User: The target is the (S)-ureidoglycine aminohydrolase cupin domain-containing protein from Pucciniomycotina: MPGLELAKDAVHQHKLTTLTATAAIDDVFASDDAVKPISGGVFTVTAGDDLLKYTYHYDELKVILEGTIVLEDADSGNKLEATAGDIINIKKGTTVIFSSPDAGRAFYVGQRKLRDF

The starting antibody Fv, numbered sequentially along each chain (H: heavy, L: light, target residues unprefixed), is: VH: QVQLQQSGPGLVKPSQTLSLTCGISGDSISIPAMSSNWLRQSPSRGLEWLGRTIVVFEGYNDYAVSMKSRITINPDTSRNQFSLQLNSVTPEDTAVYYCARYPLYGLETLSREEEVWGRGTLVTVSS VL: QSVLTQPPSASGTPGQRVTISCSGSSSNIGGSLVNWYQQVPGKPPKLLIYYDNKRPSGVSDRFSGSKSGTSASLAISGLQSEDEADYYCEAPGSSGSAWVFGGGTKLTVL

Here is the predicted structure of the unmutated complex.
């Protein structure tokens, strides 16, 4: 169904659910395309030991809004330290370990259905 | 040790609702990043995923497209269990039904040993 | 009717290496990660390989998985009588949420 939707200040107001003690996430909007859906939402990382390690079964783009998010490719050992304005391309099949020296916040869009993490 | 205990009737009449319950012992249904799933297996259709719920994402239901019009999966956190309701059954819904719990797809922070299946319940749909 | 195609049967003798194939398309195997399940008769499926080639703790290194293009393969080395079972590949669809299972391969150990 065509149209526009607005979630005011969603990057701060949308309720996030913790996946680990250091990582929280939730989708804000998703398309309803049956073949090529996209879902966009908010992701946060804080300092700590209970890190999120995740293998992507979809392509995703992230933009860092605030702070610092460290992304480590678990297979290669490559680490990216991303800060506000940085855009990260996460290709399907990549295993990422997420951390932060303090805290970070991002908006993302992944090619998947709503909450199909 | 985590275990899943399935319960529910093994015989259901056509046009009625199939109802099954999966109890969880040794673990909480509310553990973040764990999904609670129903599947079934029959000779004619093989192994089929029916749908899931993820308790921490309140109201989240993800159902197979073929089942979406007839299926409901409900968590019951107070009883540490989750249920399957499949409406308007026909003999083609005869199958062994399984419940299974596992981490979100891709989440490696939790061990894949966390994946656990119930023993299965044969449900026959017949007059 | 599975969109993931497996041979209906496979066989080998103890000590041999056997492979079981799983053929799909760019929208499933080519676009996602493949899991493998072992099912002994009368029991539920058991996760054997996940994300193409990773083994859960407690699964013997005699089992290995690989993927090339739109095809995945399960290899079993040092075949043992206890490996006689049904084997299923599984991949999520292009949306990533549905389990799409292959039709299964019945492995007989001669």
């Amino acid at each position: 169904m065509p149209g526009l939707e607005l979630a005011k200040d969603a990057v701060h107001q949308h309720k996030l659910t913790t996946l680990t003690a250091t990582a929280a996430i939730d989708d804000v909007f998703a398309s309803d395309d049956a073949v090529k859906p996209i879902s966009g939402g908010v992701f946060t990382v804080t300092a700590g030991d209970d890190l999120l390690k995740y293998t992507y079964h979809y392509d995703e783009l992230k933009v860092i809004l605030e702070g610092t998010i460290v992304l480590e490719d678990a297979d290669s050992g490559n680490k990216l330290e991303a800060t506000a304005g940085d855009i990260i391309n996460i290709k399907k099949g990549t295993t990422v370990i997420f951390s932060s020296p303090d805290a970070g916040r991002a908006f993302y869009v992944g090619q998947r259905k709503l909450r199909d993490f | 040790q985590v275990q899943l205990q399935q319960s529910g009737p093994g015989l259901v009449k056509p046009s009625q609702t199939l109802s099954l319950t999966c109890g969880i012992s040794g673990d909480s249904i509310s553990i973040p990043a764990m999904s609670s799933n129903w599947l079934r297996q029959s000779p004619s259709r093989g192994l089929e995923w029916l749908g899931r719920t993820i308790v921490v994402f309140e109201g989240y239901n993800d159902y197979a497209v073929s089942m979406k019009s007839r299926i409901t999966i409900n968590p019951d956190t107070s009883r540490n269990q989750f249920s399957l309701q499949l409406n308007s059954v026909t003999p083609e819904d005869t199958a062994v039904y399984y419940c299974a719990r596992y981490p979100l797809y891709g989440l490696e922070t939790l061990s894949r040993e966390e994946e656990v299946w119930g023993r299965g319940t044969l449900v026959t749909v017949s007059s | 009717q599975s969109v993931l195609t497996q041979p209906p049967s496979a066989s080998g003798t103890p000590g041999q290496r056997v492979t079981i194939s799983c053929s799909g398309s760019s929208s499933n195997i080519g676009g996602s990660l493949v899991n493998w399940y072992q099912q002994v008769p009368g029991k539920p499926p058991k996760l054997l390989i996940y994300y193409d080639n990773k083994r859960p703790s407690g699964v013997s290194d005699r089992f290995s998985g690989s993927k090339s293009g739109t095809s995945a393969s399960l290899a079993i080395s040092g075949l043992q009588s206890e490996d006689e079972a049904d084997y299923y590949c599984e991949a999520p669809g292009s949306s990533g949420s549905a389990w799409v299972f292959g039709g299964g391969t019945k492995l007989t150990v001669l």

Model: Every structure and outcome here is a model's prediction, not an experimental measurement.

User: Is H:Y60L+H:G106Q a downgrade from the starting design, our current parent?

Model: Yes, a large predicted downgrade. In the parent, H:Y60 in CDR-H2 lies against R115 and hydrogen-bonds to the backbone of L114 and R115, while H:G106 in CDR-H3 pairs backbone to backbone with T55. The variant has no reliable pose, and either edit could be responsible.

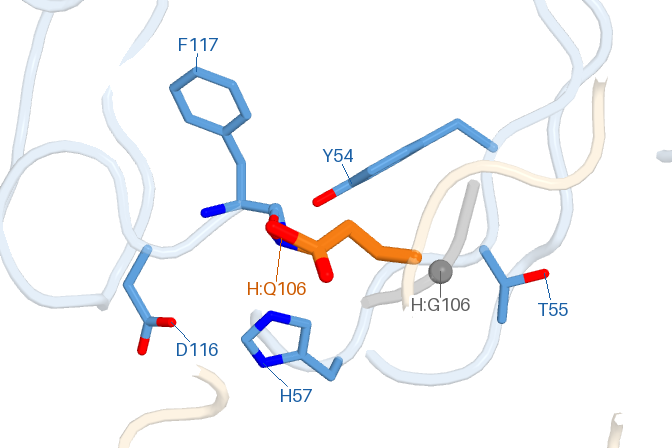
H:G106Q near Y54, T55 and H57, with the old side chain gray, the new one orange and target residues blue. The close-ups each come from a single predicted structure, whose polar contacts are dashed; the description keeps to bonds found in a majority of the models.

User: True or false: H:Y105L+L:Y51T+L:S97I binds less well than the parent.

Model: True, it is predicted to bind less well. H:Y105 rests on H57 and bonds to Y54 through its backbone, whereas L:Y51 has no stable contact and L:S97 only grazes K113. Losing the ring against H57 may matter, but the variant's placement is too uncertain to tell.

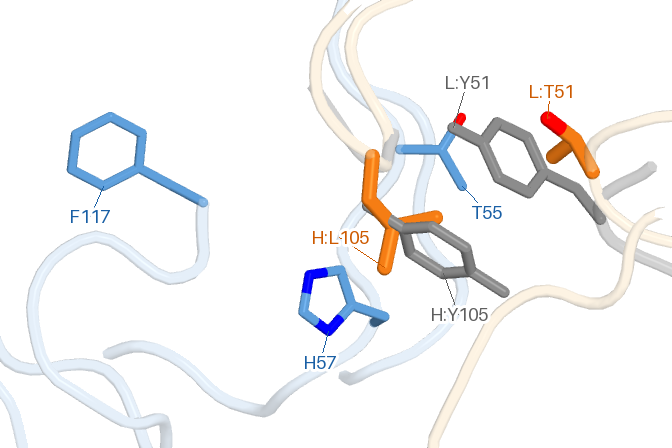
H:Y105L and L:Y51T with T55, H57 and F117.

User: Does H:Y60V+H:G106A+L:G96N improve or spoil binding?

Model: It badly spoils predicted binding, and no dependable pose emerges. L:G96 only brushes D116 in the parent, so suspicion falls again on H:Y60 and H:G106, without separating them.

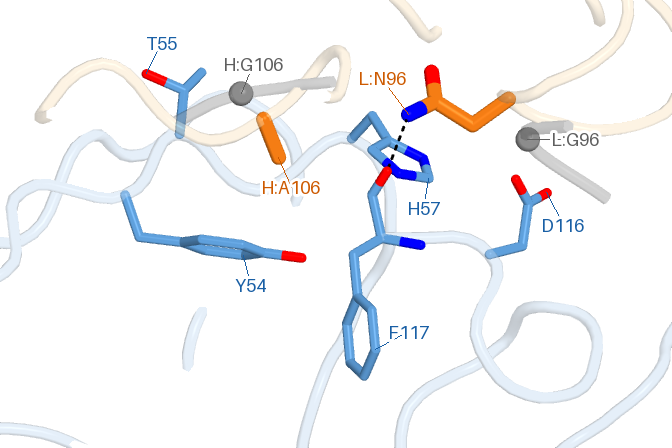
L:G96N and H:G106A with Y54, T55, D116 and F117.

User: Should H:G106F alone count as a downgrade?

Model: Yes, a large one in the predictions, again without a trustworthy pose. This isolates the glycine. Its backbone pairing with T55 probably needs a close approach or a conformation that a side chain hinders, which would also fit the alanine and glutamine variants.

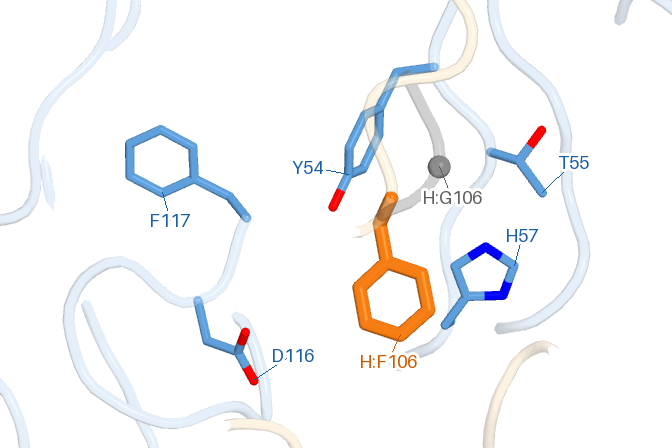
H:G106F with Y54, T55, H57, D116 and F117.

User: True or false: H:P32I+H:F57V+H:Y105F weakens binding.

Model: True, modelled binding is weaker. H:I32 in CDR-H1 gains packing on T17 and L19, and H:F105 keeps the tyrosine's contacts. However, H:F57 in CDR-H2 spans T17, D26, R115 and F117, while valine merely skims K15 and T17. That loss is a plausible cause, though it is not isolated.

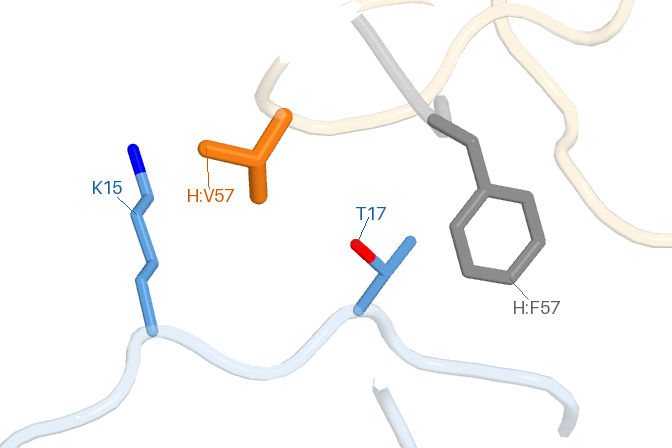
H:F57V with K15 and T17, the old binder laid onto the new pose.

User: Does H:G106A+H:L107Q+L:S97L help or hurt?

Model: It is predicted to hurt greatly. In the parent, H:L107 lightly touches L52, K53 and Y54, and L:S97 grazes K113. The variant has no credible pose, and since it also replaces H:G106, it says little about those other edits.

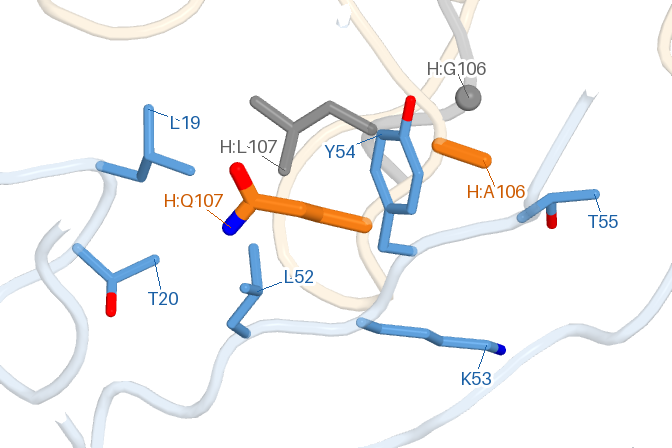
H:L107Q and H:G106A with L52, K53, Y54 and T55, the variant laid onto the earlier design's pose.

User: Is H:I54M+H:L107M a step down?

Model: No, it is a predicted upgrade and becomes the parent. H:M107 packs against L19 and L52, where leucine made only glancing contact; the longer, flexible side chain seems to suit this hydrophobic patch. H:M54 gives up a faint touch on R115, and the framework's H:D62 loses its salt bridge to K113. H:M107 is the likelier contributor, but the edits come together.

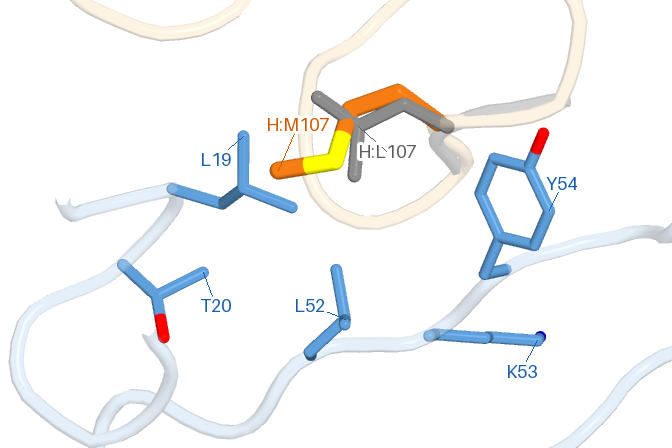
H:L107M with L19, T20, L52, K53 and Y54.

User: True or false: H:F57P binds less well than this new parent.

Model: True, according to the prediction. Proline keeps T17 but loses D26, R115 and F117. H:V56 also loses its backbone hydrogen bond to T17, although the H:D62 bridge to K113 returns. A large ring seems necessary to reach across this surface.

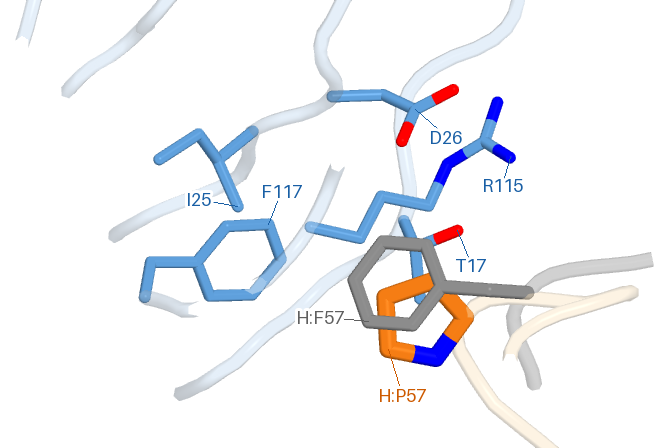
H:F57P with T17, D26, R115 and F117.

User: Does H:P32S improve or spoil binding?

Model: It spoils predicted binding. Proline barely reaches T18 and L19, while serine adds a hydrogen bond to the backbone of T18, so the contacts do not explain the drop. Proline's rigidity may help shape CDR-H1.

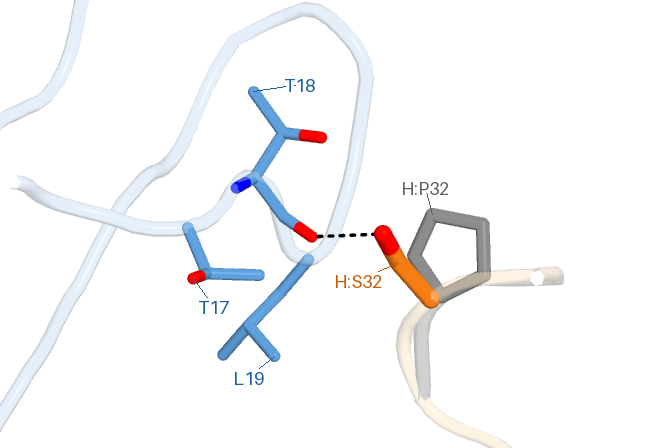
H:P32S with T17, T18 and L19.

User: Is H:Y105R a downgrade?

Model: No, a predicted upgrade, and it is carried forward. In this parent the tyrosine just packs on H57. Arginine keeps that contact, forms a salt bridge with D116, packs on F117 and makes backbone hydrogen bonds to Y54 and F117. L:L33 also gains contact with H57. A long, positive side chain appears well matched to the acidic and aromatic residues ending the target chain.

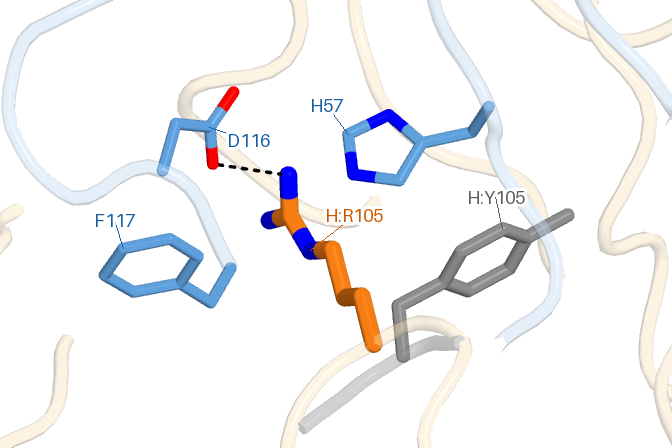
H:Y105R with H57, D116 and F117.

User: True or false: H:V56P+H:L104F+L:L33W binds less well than the parent.

Model: False; it is predicted to bind better and becomes the parent. H:F104 in CDR-H3 reaches L19 as well as F117. L:W33 in CDR-L1 covers T55 and H57, as leucine did, with a broader face. H:P56 keeps the backbone bond to T17 but loses the packing there.

Elsewhere, H:P32, H:A33 and H:Y60 gain packing on T18, L19 and L114 respectively, while H:R52 loses its bridge to D116 and H:T109 loses contact with T20 and L51. Fuller hydrophobic packing may outweigh those losses, but no single edit can take the credit.

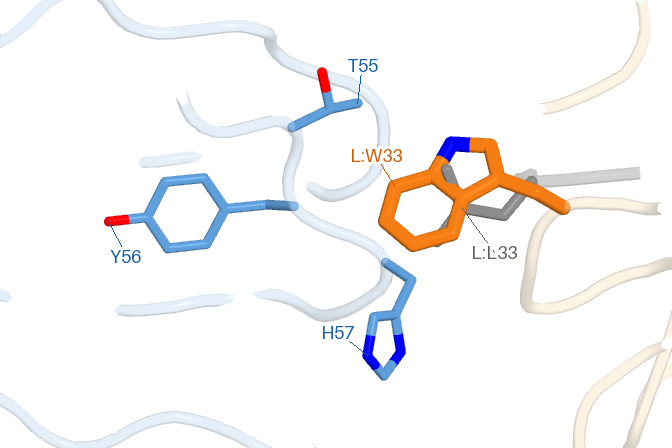
L:L33W with T55, Y56 and H57.

User: Does H:P32Y+H:F104G help or hurt?

Model: It hurts predicted binding severely. H:Y32 extends from T18 to L19 and T20, but H:G104 loses L19 and hardly touches F117. H:A33 also leaves L19, and H:E58 loses its salt bridge to K15. Bridges to D116 and K113 return without rescuing the variant. The missing ring probably leaves a gap, though the proline edit may contribute.

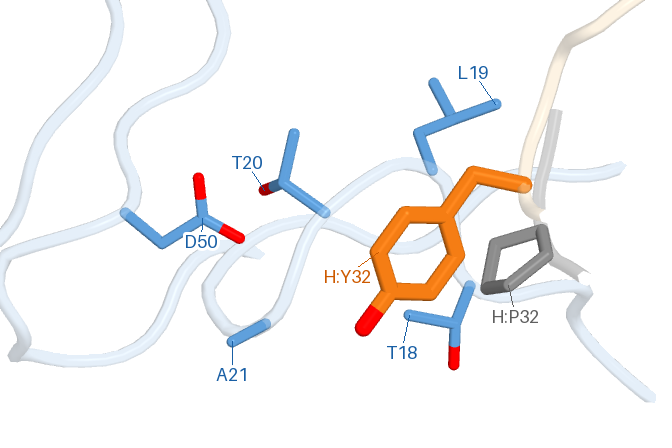
H:P32Y with T18, L19 and T20.

User: Should L:G31D count as a downgrade?

Model: No, it is essentially a lateral move in the predictions, and the parent stays. Glycine grazes H57 and K92; aspartate forms a salt bridge with K92, plus a backbone hydrogen bond. A charge pair on a target loop may gain little over contact with water.

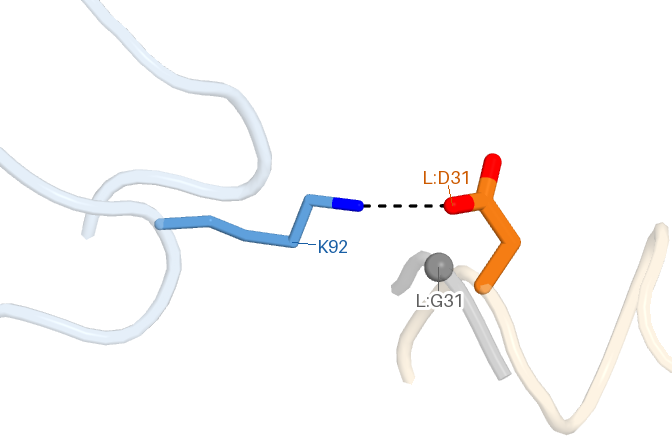
L:G31D with K92.

User: True or false: H:P32A+L:S97K weakens binding.

Model: True, modelled binding is far weaker. H:A32 packs on L19 instead of T18. L:K97 in CDR-L3, where serine had no lasting contact, lies against K113 and bonds to the backbone of L114, and H:T109 gains hydrogen bonds to L51 and K53. These gains do not explain the result. Losing the proline or placing lysine beside lysine could be costly.

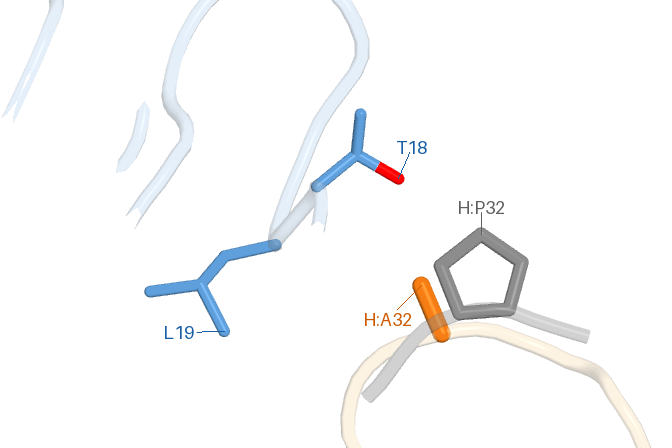
H:P32A with T18 and L19.

User: Does H:F57I+H:Y60E+L:G96S improve or spoil binding?

Model: It is predicted to spoil it badly. H:I57 keeps only T17, H:E60 gives up packing on L114 and R115, and L:S96 barely meets the target. The H:P56 bond to T17 and the H:E58 bridge to K15 disappear, though H:D62 pairs with R115 and L:S27 gains contacts. Removing both CDR-H2 rings is the likely cause, and an opposite charge near R115 seems no substitute.

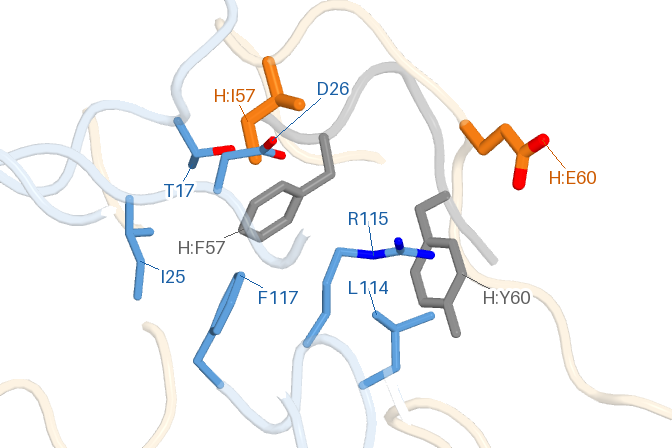
H:F57I and H:Y60E with T17, D26, L114, R115 and F117.

User: Is H:F104I a step down?

Model: Yes, a large predicted step down. Isoleucine keeps F117 but loses L19. H:A33 also loses L19, H:R52 its bond to the F117 backbone, and H:E58 its bridge to K15, despite gains at H:P56 and H:T109. Hydrophobicity alone seems insufficient: of the residues tried here, only phenylalanine spans L19 and F117.

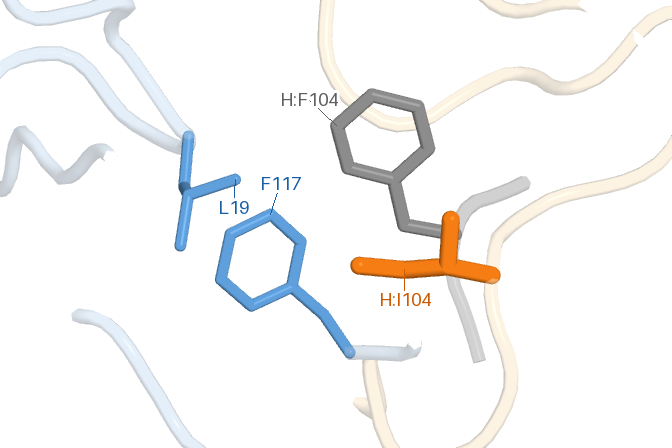
H:F104I with L19 and F117.

User: True or false: H:R105L+H:M107Y binds less well than the parent.

Model: True, far less well by prediction. H:L105 rests on H57, losing the D116 salt bridge and the packing on F117. H:Y107 keeps L52 and adds T20, but trades packing on L19 for a hydrogen bond to its backbone. The H:A33, H:R52 and H:E58 contacts with L19, F117 and K15 also go. Losing arginine probably matters, given its earlier benefit, but the tyrosine's share is unknown.

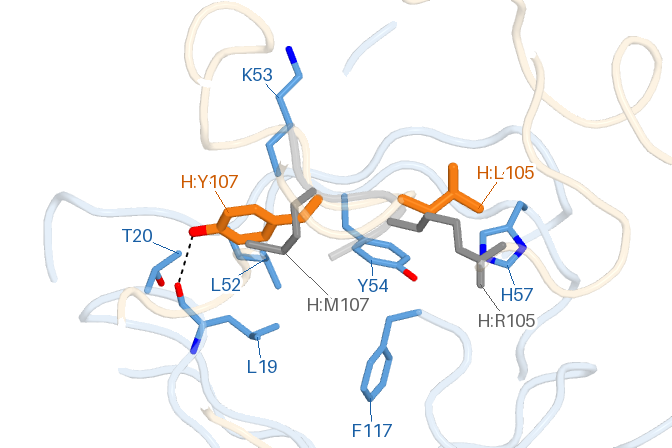
H:M107Y and H:R105L with L19, T20, L52, H57 and F117.

User: Which design is best overall, and what does this target want?

Model: The best carries H:I54M+H:V56P+H:L104F+H:Y105R+H:L107M+L:L33W. It is predicted to bind far better than the start, with a confidently modelled interface.

Its sequence is: VH: QVQLQQSGPGLVKPSQTLSLTCGISGDSISIPAMSSNWLRQSPSRGLEWLGRTMVPFEGYNDYAVSMKSRITINPDTSRNQFSLQLNSVTPEDTAVYYCARYPFRGMETLSREEEVWGRGTLVTVSS VL: QSVLTQPPSASGTPGQRVTISCSGSSSNIGGSWVNWYQQVPGKPPKLLIYYDNKRPSGVSDRFSGSKSGTSASLAISGLQSEDEADYYCEAPGSSGSAWVFGGGTKLTVL

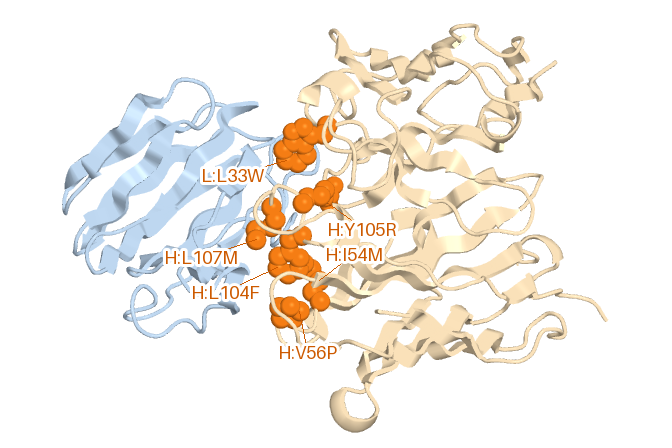
The final complex, with the target pale blue, the binder pale orange and side chains that differ from the start as orange spheres.

The predictions favor a CDR-H3 that pairs its backbone with the target's strand, through H:G106 at T55 and H:E108 at K53. Around that pairing they favor phenylalanine at H:104 spanning L19 and F117, and arginine at H:105 meeting D116 and F117. In CDR-H2, they favor a large ring at H:57 across T17, D26, R115 and F117, and proline is preferred at H:32 beside T18.

Methionine at H:107 against L19 and L52, tyrosine at H:60 against L114 and R115, and tryptophan at L:33 over T55 and H57 also look suitable, although these positions change only alongside other edits.

Avoid adding a side chain at H:106, shrinking the rings at H:57 or H:104, or replacing H:P32 or H:R105. Extra polar contacts are no guarantee either: neither the salt bridge to K92 nor the hydrogen bond to T18 improves predicted binding.